User: The target is a TIM-barrel domain-containing protein from Staphylococcus arlettae.

Target sequence: MQNGIFYPRFSIHSWNSDATVNEPWMHPSVMPEITAAMLLHERLVPYFDKLQQLSHQNFEAIVRPTFYDFEEDTTTLTNTSAWMLGPDLLVAPIVAQGQQQKSIYLPANDSGWIDFFTKQYYDGGQTITIPVTLGTIPIFVVNGSTIPLLDDTLTDTTHHNFSS

Starting binder: MTEEELFELLKEIVKENDVENEELLKIVREIIKKAAGKDLKDFRKAFKKLFRYVSRKYKDNGRDLIKANIILIKLYEAVEKFAQ

The two are predicted to dock like this:
């Protein structure tokens, strides 16, 4: 049984969003704003634990482009509006400045998507536009997924079903 | 971007000291060839091989793997945009 008292998998420094990649051969900056905010979301600790275990055993990426999981959806080859966090969560870049809405492509799939926060259902294979505010992290769950999350007291893991 | 430039960048990302790492070099060559040919399906397949290669190298360090994954996503976005 694993000892969970010190989980190094969530010890992430606050990251600077001013890094840029202007040309393909430039060394990219290490600390994108979205990743720092996403990894500091305390309820997702058990999901990150699961992803680290799966990566250790099966060599799967933890964070990956949508084409990694949706090989039959050709739109994912060129649409980079969001990333996958494991197989179950789609995450869009954090909004930092003045932006009031964000367009997000939801890959085509059989079951659709559930907004992590509002629980709103969306069909896959479409671009949706949602309102955003500073510090917003849009997250969508593959419909039908059960996600391990910390409970409201941040002490125990619960298995939360996201179904429409 | 040249094959050599991409290879040196990827060695830095995975902290690889073996200049003659044949598996990494093969993946790099495939990525460059597919980008030059603008074959997006095969380009994506080559990048997926790169993601899995990095996962093997960082299998015992999830924090460093996440950082490497994000760098590879940004690299894919830059190379894909250039290949269009």
């Amino acid at each position: 049984m694993q000892n969970g008292i010190f989980y190094p998998r969530f010890s992430i420094h606050s990251w600077n969003s001013d890094a840029t990649v202007n040309e393909p051969w430039m060394h990219p900056s290490v600390m994108p704003e979205i990743t720092a905010a996403m990894l500091l979301h305390e309820r997702l600790v058990p999901y990150f634990d699961k992803l680290q275990q799966l990566s250790h055993q099966n060599f799967e990426a933890i964070v990956r482009p949508t084409f990694y999981d949706f090989e039959e959806d050709t739109t994912t080859l060129t649409n980079t509006s969001a990333w996958m966090l494991g197989p179950d969560l789609l995450v869009a870049p954090i909004v930092a400045q003045g932006q009031q809405q964000k367009s997000i492509y939801l890959p085509a799939n059989d079951s659709g998507w559930i907004d992590f926060f509002t629980k709103q259902y969306y069909d896959g294979g479409q671009t949706i536009t949602i309102p955003v505010t500073l510090g917003t992290i849009p997250i969508f769950v593959v419909n039908g997924s059960t996600i391990p999350l910390l409970d409201d007291t941040l002490t125990d893991t619960t298995h939360h079903n996201f179904s429409s | 971007m040249t094959e050599e430039e991409l290879f040196e960048l990827l060695k830095e990302i995975v902290k690889e000291n073996d200049v003659e790492n044949e598996e990494l070099l093969k993946i790099v060559r495939e990525i460059i060839k597919k980008a030059a040919g603008k074959d997006l399906k095969d380009f994506r397949k080559a990048f997926k091989k790169l993601f899995r290669y990095v996962s093997r190298k960082y299998k015992d360090n999830g924090r460093d793997l996440i950082k490497a994954n994000i760098i590879l996503i940004k690299l894919y976005e830059a190379v894909e945009k250039f290949a269009q």

Advisor: All structures and effects on binding here are computed, not measured.

User: The first trial makes F47M and N69Q in the binder. F47, in helix 3, grazes target F67. N69, in helix 4, touches target A61 and V63 and hydrogen-bonds to the backbone of I62 and V63. What happens?

Advisor: Predicted affinity hardly changes, so the starting design remains the incumbent, the best so far. M47 settles against target F67, and Q69 keeps the asparagine's contacts in a shifted pose, suggesting that a longer amide can serve here.

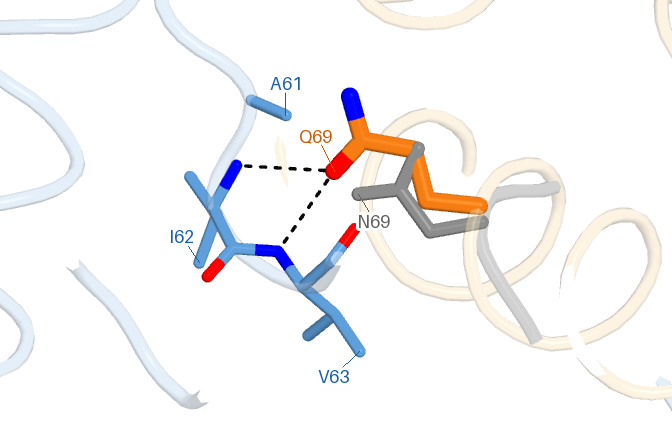
N69Q beside target A61, I62 and V63, with the old side chain gray, the new one orange and target residues blue. Here and below, any dashes link polar atoms that lie close in one sampled model; a bond that most other predictions lack is treated as absent in the text.

User: What about N69Q with S55A? Binder S55, in helix 3, touches target F59 and hydrogen-bonds to the backbone of F59, E60 and A61.

Advisor: Predicted affinity falls, and the incumbent stays. Q69 keeps its bonds, while A55 touches F59 but loses the serine's hydrogen bonds. That loss may contribute, though the substitutions are not tested separately.

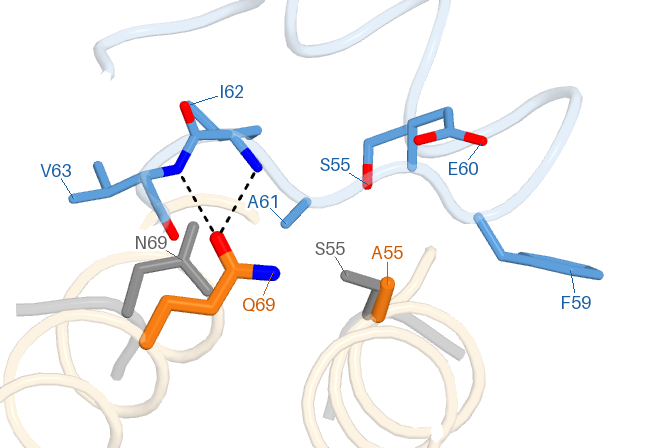
N69Q and S55A near target F59, E60, A61, I62 and V63.

User: Next come N69H, at that backbone-bonding asparagine, and F82Q, at a helix 4 position without steady target contact.

Advisor: This time predicted affinity falls sharply. H69 bonds to target I62 but no longer to V63, and Q82 stays off the interface. A rigid ring may fit this backbone less well than an amide, or losing F82 may unsettle the binder.

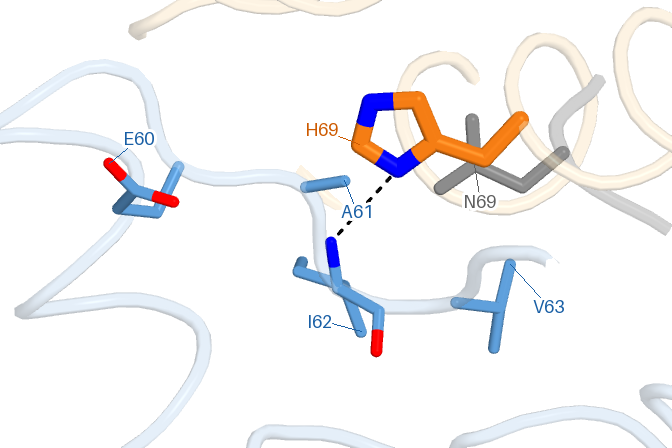
N69H beside target A61, I62 and V63.

User: And E5R with R56K? Binder E5, in helix 1, has no lasting target contact, while R56, in helix 3, lies against target F59.

Advisor: Predicted affinity stays about level, so neither is kept. R5 remains out of contact, and K56 rests on F59, probably because lysine also offers the ring a hydrocarbon stem.

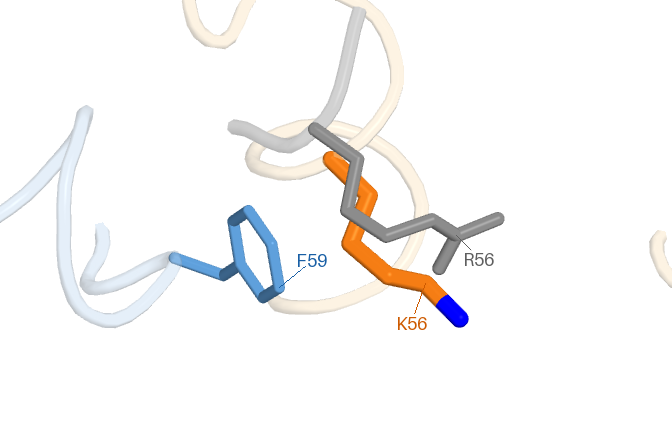
R56K beside target F59.

User: Suppose S55A, which removes the hydroxyl bonding to the target's F59 loop, is paired with Y76I. Binder Y76, in helix 4, touches target F67 and hydrogen-bonds to the L77 backbone.

Advisor: Predicted affinity rises, and this becomes the incumbent. A55 sits against target F59 and E60, and I76 retains F67. The tyrosine's bond disappears, but the binder shifts and its R44 now bonds to the L77 backbone. Since S55A also appears in a losing pair, its effect may depend on context, and neither substitution earns sole credit.

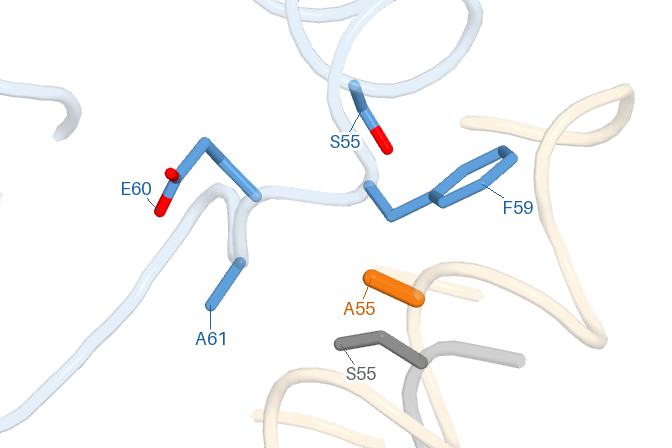
S55A beside target F59, E60 and A61.

User: On that design, what do I13L and R56N do? Binder I13, in helix 1, makes no steady target contact, and R56 leans on target F59.

Advisor: They leave predicted affinity essentially unchanged, and the incumbent stands. L13 stays off the interface and N56 still touches F59, so position 56 seems not to need a positive charge.

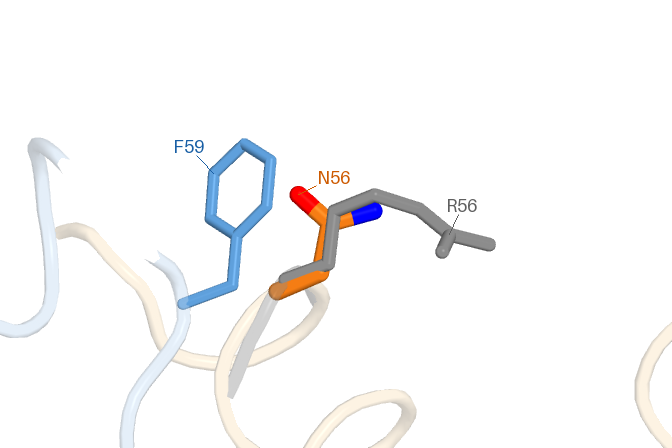
R56N beside target F59.

User: How about L65I and I70L in helix 4? Binder L65 contacts target I62, and I70 now contacts target I34.

Advisor: A large fall in predicted affinity follows, with a different pose. I65 only brushes target S55, H56 and F59, while L70 meets target I12 and H13. Both swaps preserve size and hydrophobicity, so side-chain branching probably matters at one or both positions.

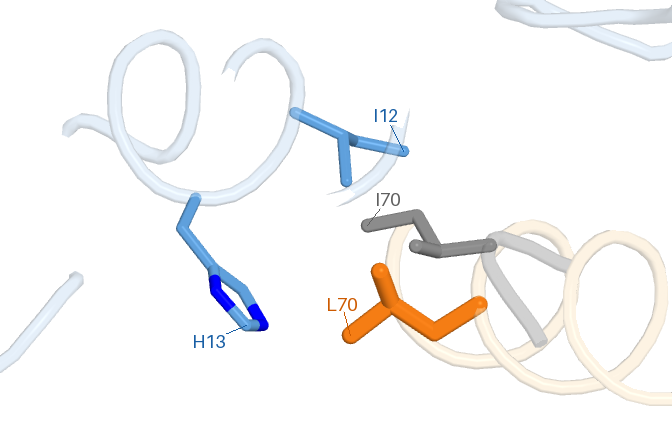
I70L near target I12 and H13, with the old binder overlaid on the new pose.

User: Next are E12V and G62P. Binder E12, in helix 1, has no steady target contact, and G62, early in helix 4, skims target Q52 and I62.

Advisor: Predicted affinity rises, making this the incumbent. P62 rests against target Q52, and in the shifted pose binder K59 gains contact with target H56, and I76 with target P65. Proline may add nonpolar surface while stiffening the start of the helix. V12 stays off the interface, but an indirect contribution cannot be excluded.

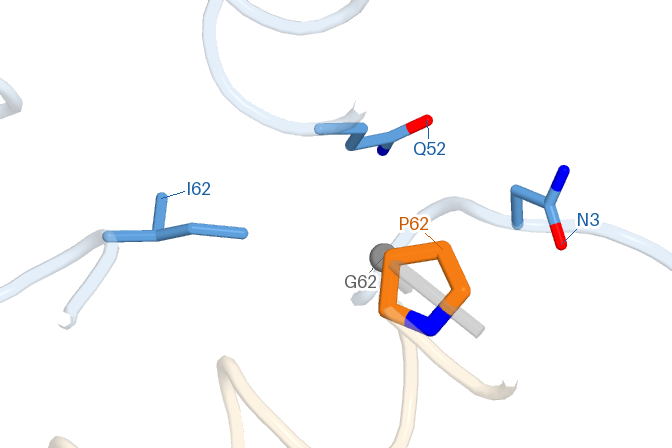
G62P near target Q52 and I62.

User: What of I66L and I73L, both in helix 4? Binder I66 touches target F48 and I62, and I73 touches target V63, R64 and W83.

Advisor: Predicted affinity falls, so both are dropped. L66 trades F48 and I62 for V63, while L73 keeps its partners and adds target P65. Leaving the hydrophobic F48 and I62 patch is a plausible cost, though L73 may share responsibility.

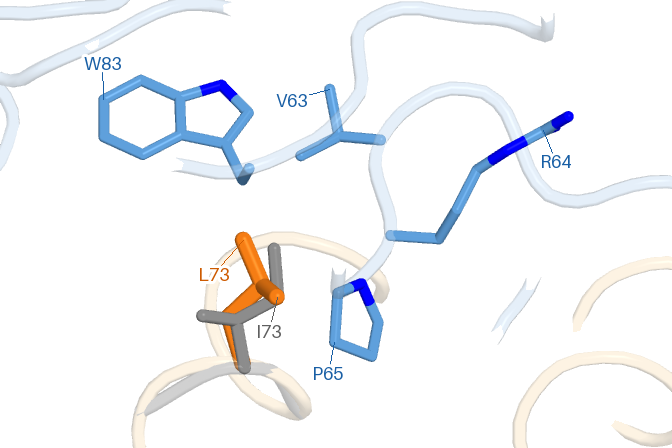
I73L among target V63, R64, P65 and W83, with the old binder overlaid on the new pose.

User: And A55L with K74M? Binder A55 lies against target F59 and E60, and K74, in helix 4, grazes target E33.

Advisor: Here predicted affinity falls steeply, and no reliable pose emerges from which to read contacts. Leucine may be too bulky where serine and alanine nestle against the target loop, but K74M is not cleared.

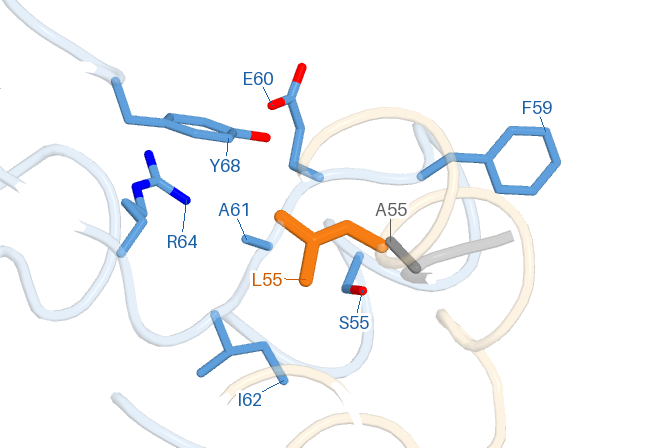
A55L near target F59, E60, A61 and Y68, with the variant overlaid on the earlier pose.

User: Now I73L, at the position touching target V63, R64 and W83, comes with E80V. Binder E80, late in helix 4, currently has no stable target contact.

Advisor: The fall in predicted affinity is large. L73 again adds target P65, and V80 reaches target T78 and T80. However, the binder shifts: its K48 loses a bond to the target Y68 backbone, and its R52 loses a salt bridge with target E60. The added nonpolar contacts may come at the expense of helix 3's fit.

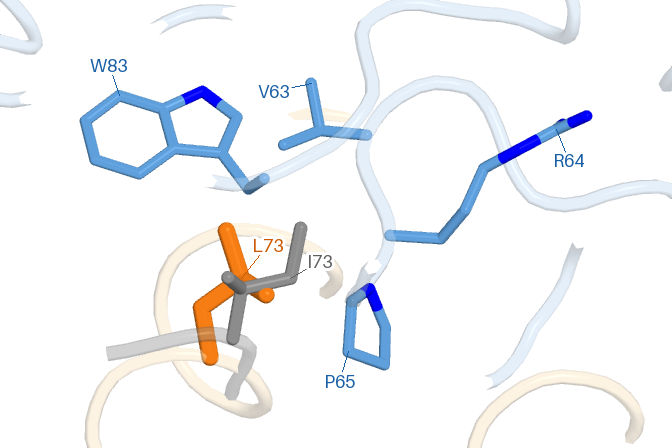
I73L beside target V63, R64, P65 and W83, with the old binder overlaid on the new pose.

User: What about K59R and E77P? Binder K59, in the loop before helix 4, touches target H56 and F59. E77, within that helix, now lacks steady target contact.

Advisor: Predicted affinity falls, leaving the incumbent in place. R59 keeps both contacts and adds a bond to the H56 backbone, while binder L40 loses target L77. P77 makes no steady contact, but proline this far into a helix breaks backbone hydrogen bonding, making it the likelier cause.

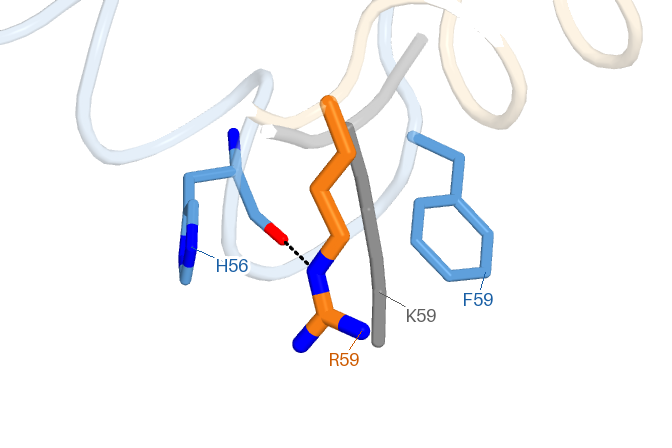
K59R beside target H56 and F59.

User: The next trial combines R52I and I70K. Binder R52 bonds to the target N58 backbone and forms the E60 salt bridge, while I70 now only grazes target V63.

Advisor: Predicted affinity falls a long way. I52 merely brushes target F59 and Y68, and K70 still only skims V63. Isoleucine cannot replace arginine's polar bonds, a likely cost, though the new charge at 70 could also matter.

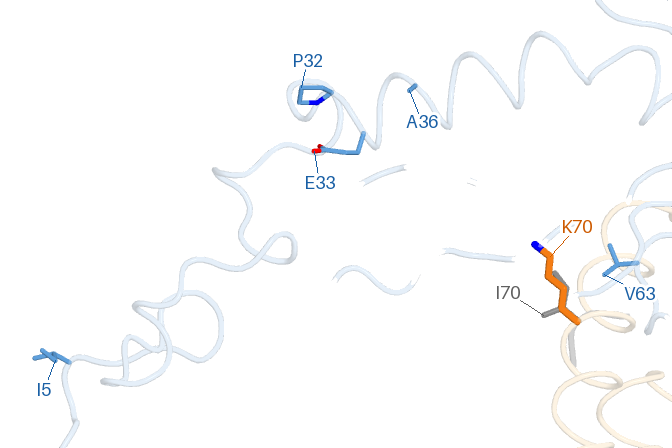
I70K near target E33, A36 and V63.

User: And K48I with R56M, both in helix 3? Binder K48 touches target Y68, bonds to its backbone and forms a salt bridge with E71. R56 touches target F59.

Advisor: There is little change in predicted affinity, and the incumbent holds. I48 lies against target F67 and Y68, and M56 keeps F59. Nonpolar contact with these rings may offset the lost polar bonds.

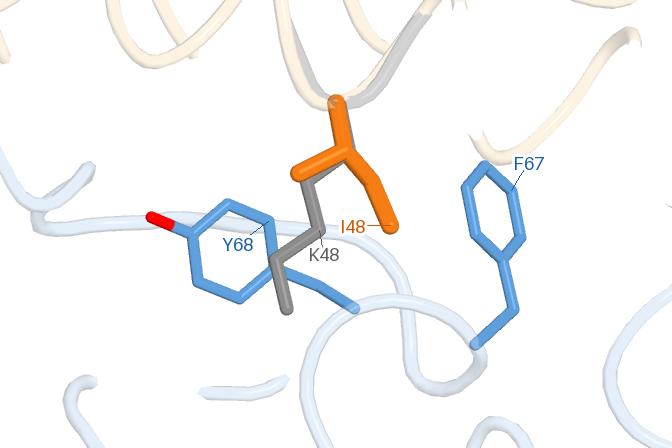
K48I beside target F67 and Y68, with the old binder overlaid on the new pose.

User: What do R56G and N69D do? Binder R56 covers target F59, and N69 bonds to the backbone of target I62 and V63.

Advisor: Together they make predicted affinity fall. G56 all but loses F59, while D69 retains the asparagine's contacts. Glycine removes a side chain and may loosen helix 3, and aspartate may pay for carrying charge into a nonpolar patch.

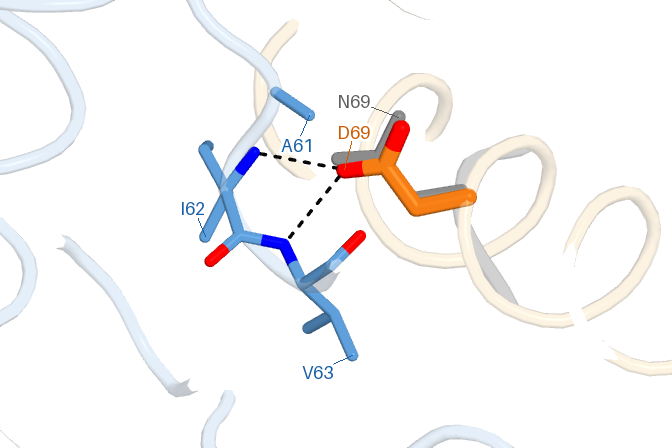
N69D beside target A61, I62 and V63.

User: How about I70M and I73W? Binder I70 lightly touches target V63, and I73 sits against target V63, R64 and W83.

Advisor: Predicted affinity falls heavily. M70 reaches target P8 and W15, while W73 meets P8, P65 and W83 but gives up V63 and R64. The larger side chains probably push helix 4 out of position.

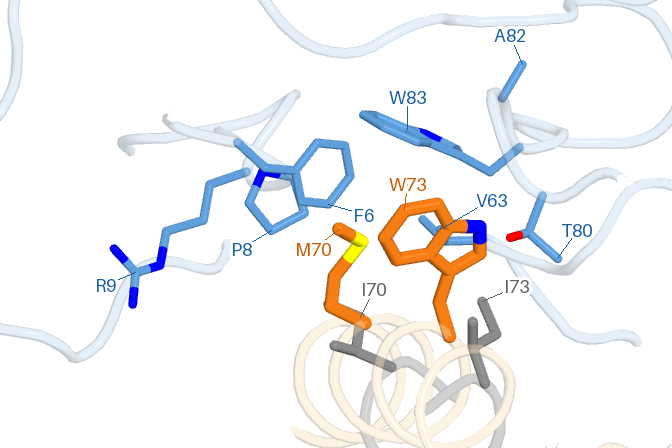
I73W and I70M near target P8, V63 and W83.

User: And R63Y with L65Q, in helix 4? Binder R63 has no steady target contact, and L65 rests on target I62.

Advisor: Predicted affinity falls, so neither is adopted. Y63 reaches target P8, R9, F10 and W15, and Q65 hydrogen-bonds to target S55 and the I62 backbone. Yet binder N69 loses its own bond to that backbone and its contact with A61. The new interactions may displace more useful ones.

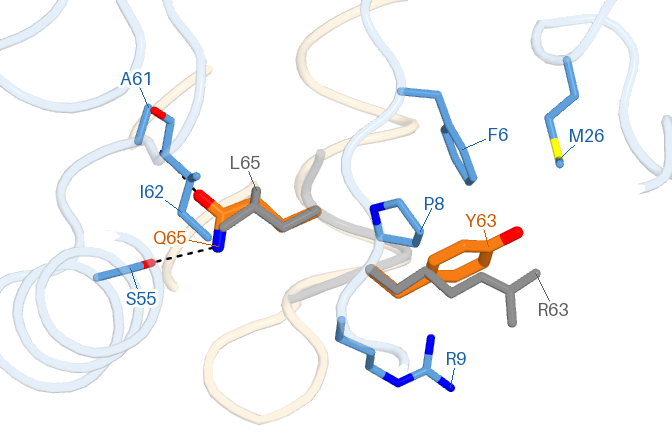
R63Y and L65Q near target P8, R9, S55 and I62, with the old binder overlaid on the new pose.

User: Which design is best overall?

Advisor: The incumbent carrying E12V, S55A, G62P and Y76I. Its predicted affinity is far above the start's, and its interface is modelled with confidence.

Final binder: MTEEELFELLKVIVKENDVENEELLKIVREIIKKAAGKDLKDFRKAFKKLFRYVARKYKDNPRDLIKANIILIKLIEAVEKFAQ

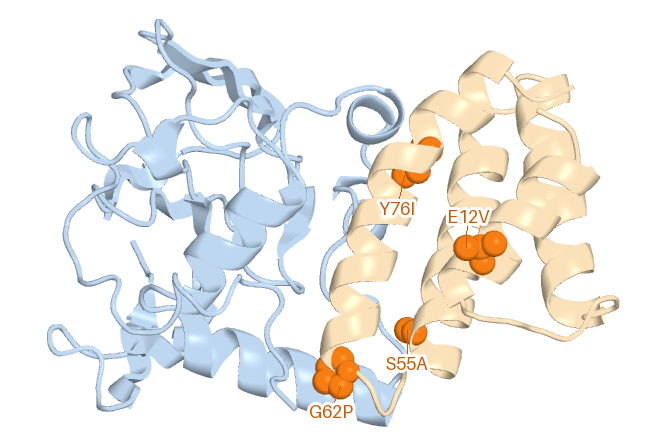
The final complex, with the target pale blue, the binder pale orange and side chains that differ from the start as orange spheres.

User: What does this target want from a binder?

Advisor: The predictions favor helices 3 and 4 lying along the target's F59 to Y68 stretch, although paired substitutions leave individual preferences tentative.

In helix 3, they favor a small residue at 55 and arginine at 52, facing target N58 and E60. Binder F51, against target A61, R64, P65 and Y68, and R44, against F67 and L77, also carry the interface but are never varied. Position 48 tolerates lysine or isoleucine, and 56 accepts varied side chains that reach target F59.

In helix 4, they favor proline at 62, leucine at 65, isoleucines at 66, 70, 73 and 76 along a largely nonpolar surface, and a neutral amide at 69 for the backbone of target I62 and V63.

They argue against bulk at 55 or 73, glycine at 56, proline deep in helix 4, casual swaps between leucine and isoleucine, and new contacts gained by disturbing established ones.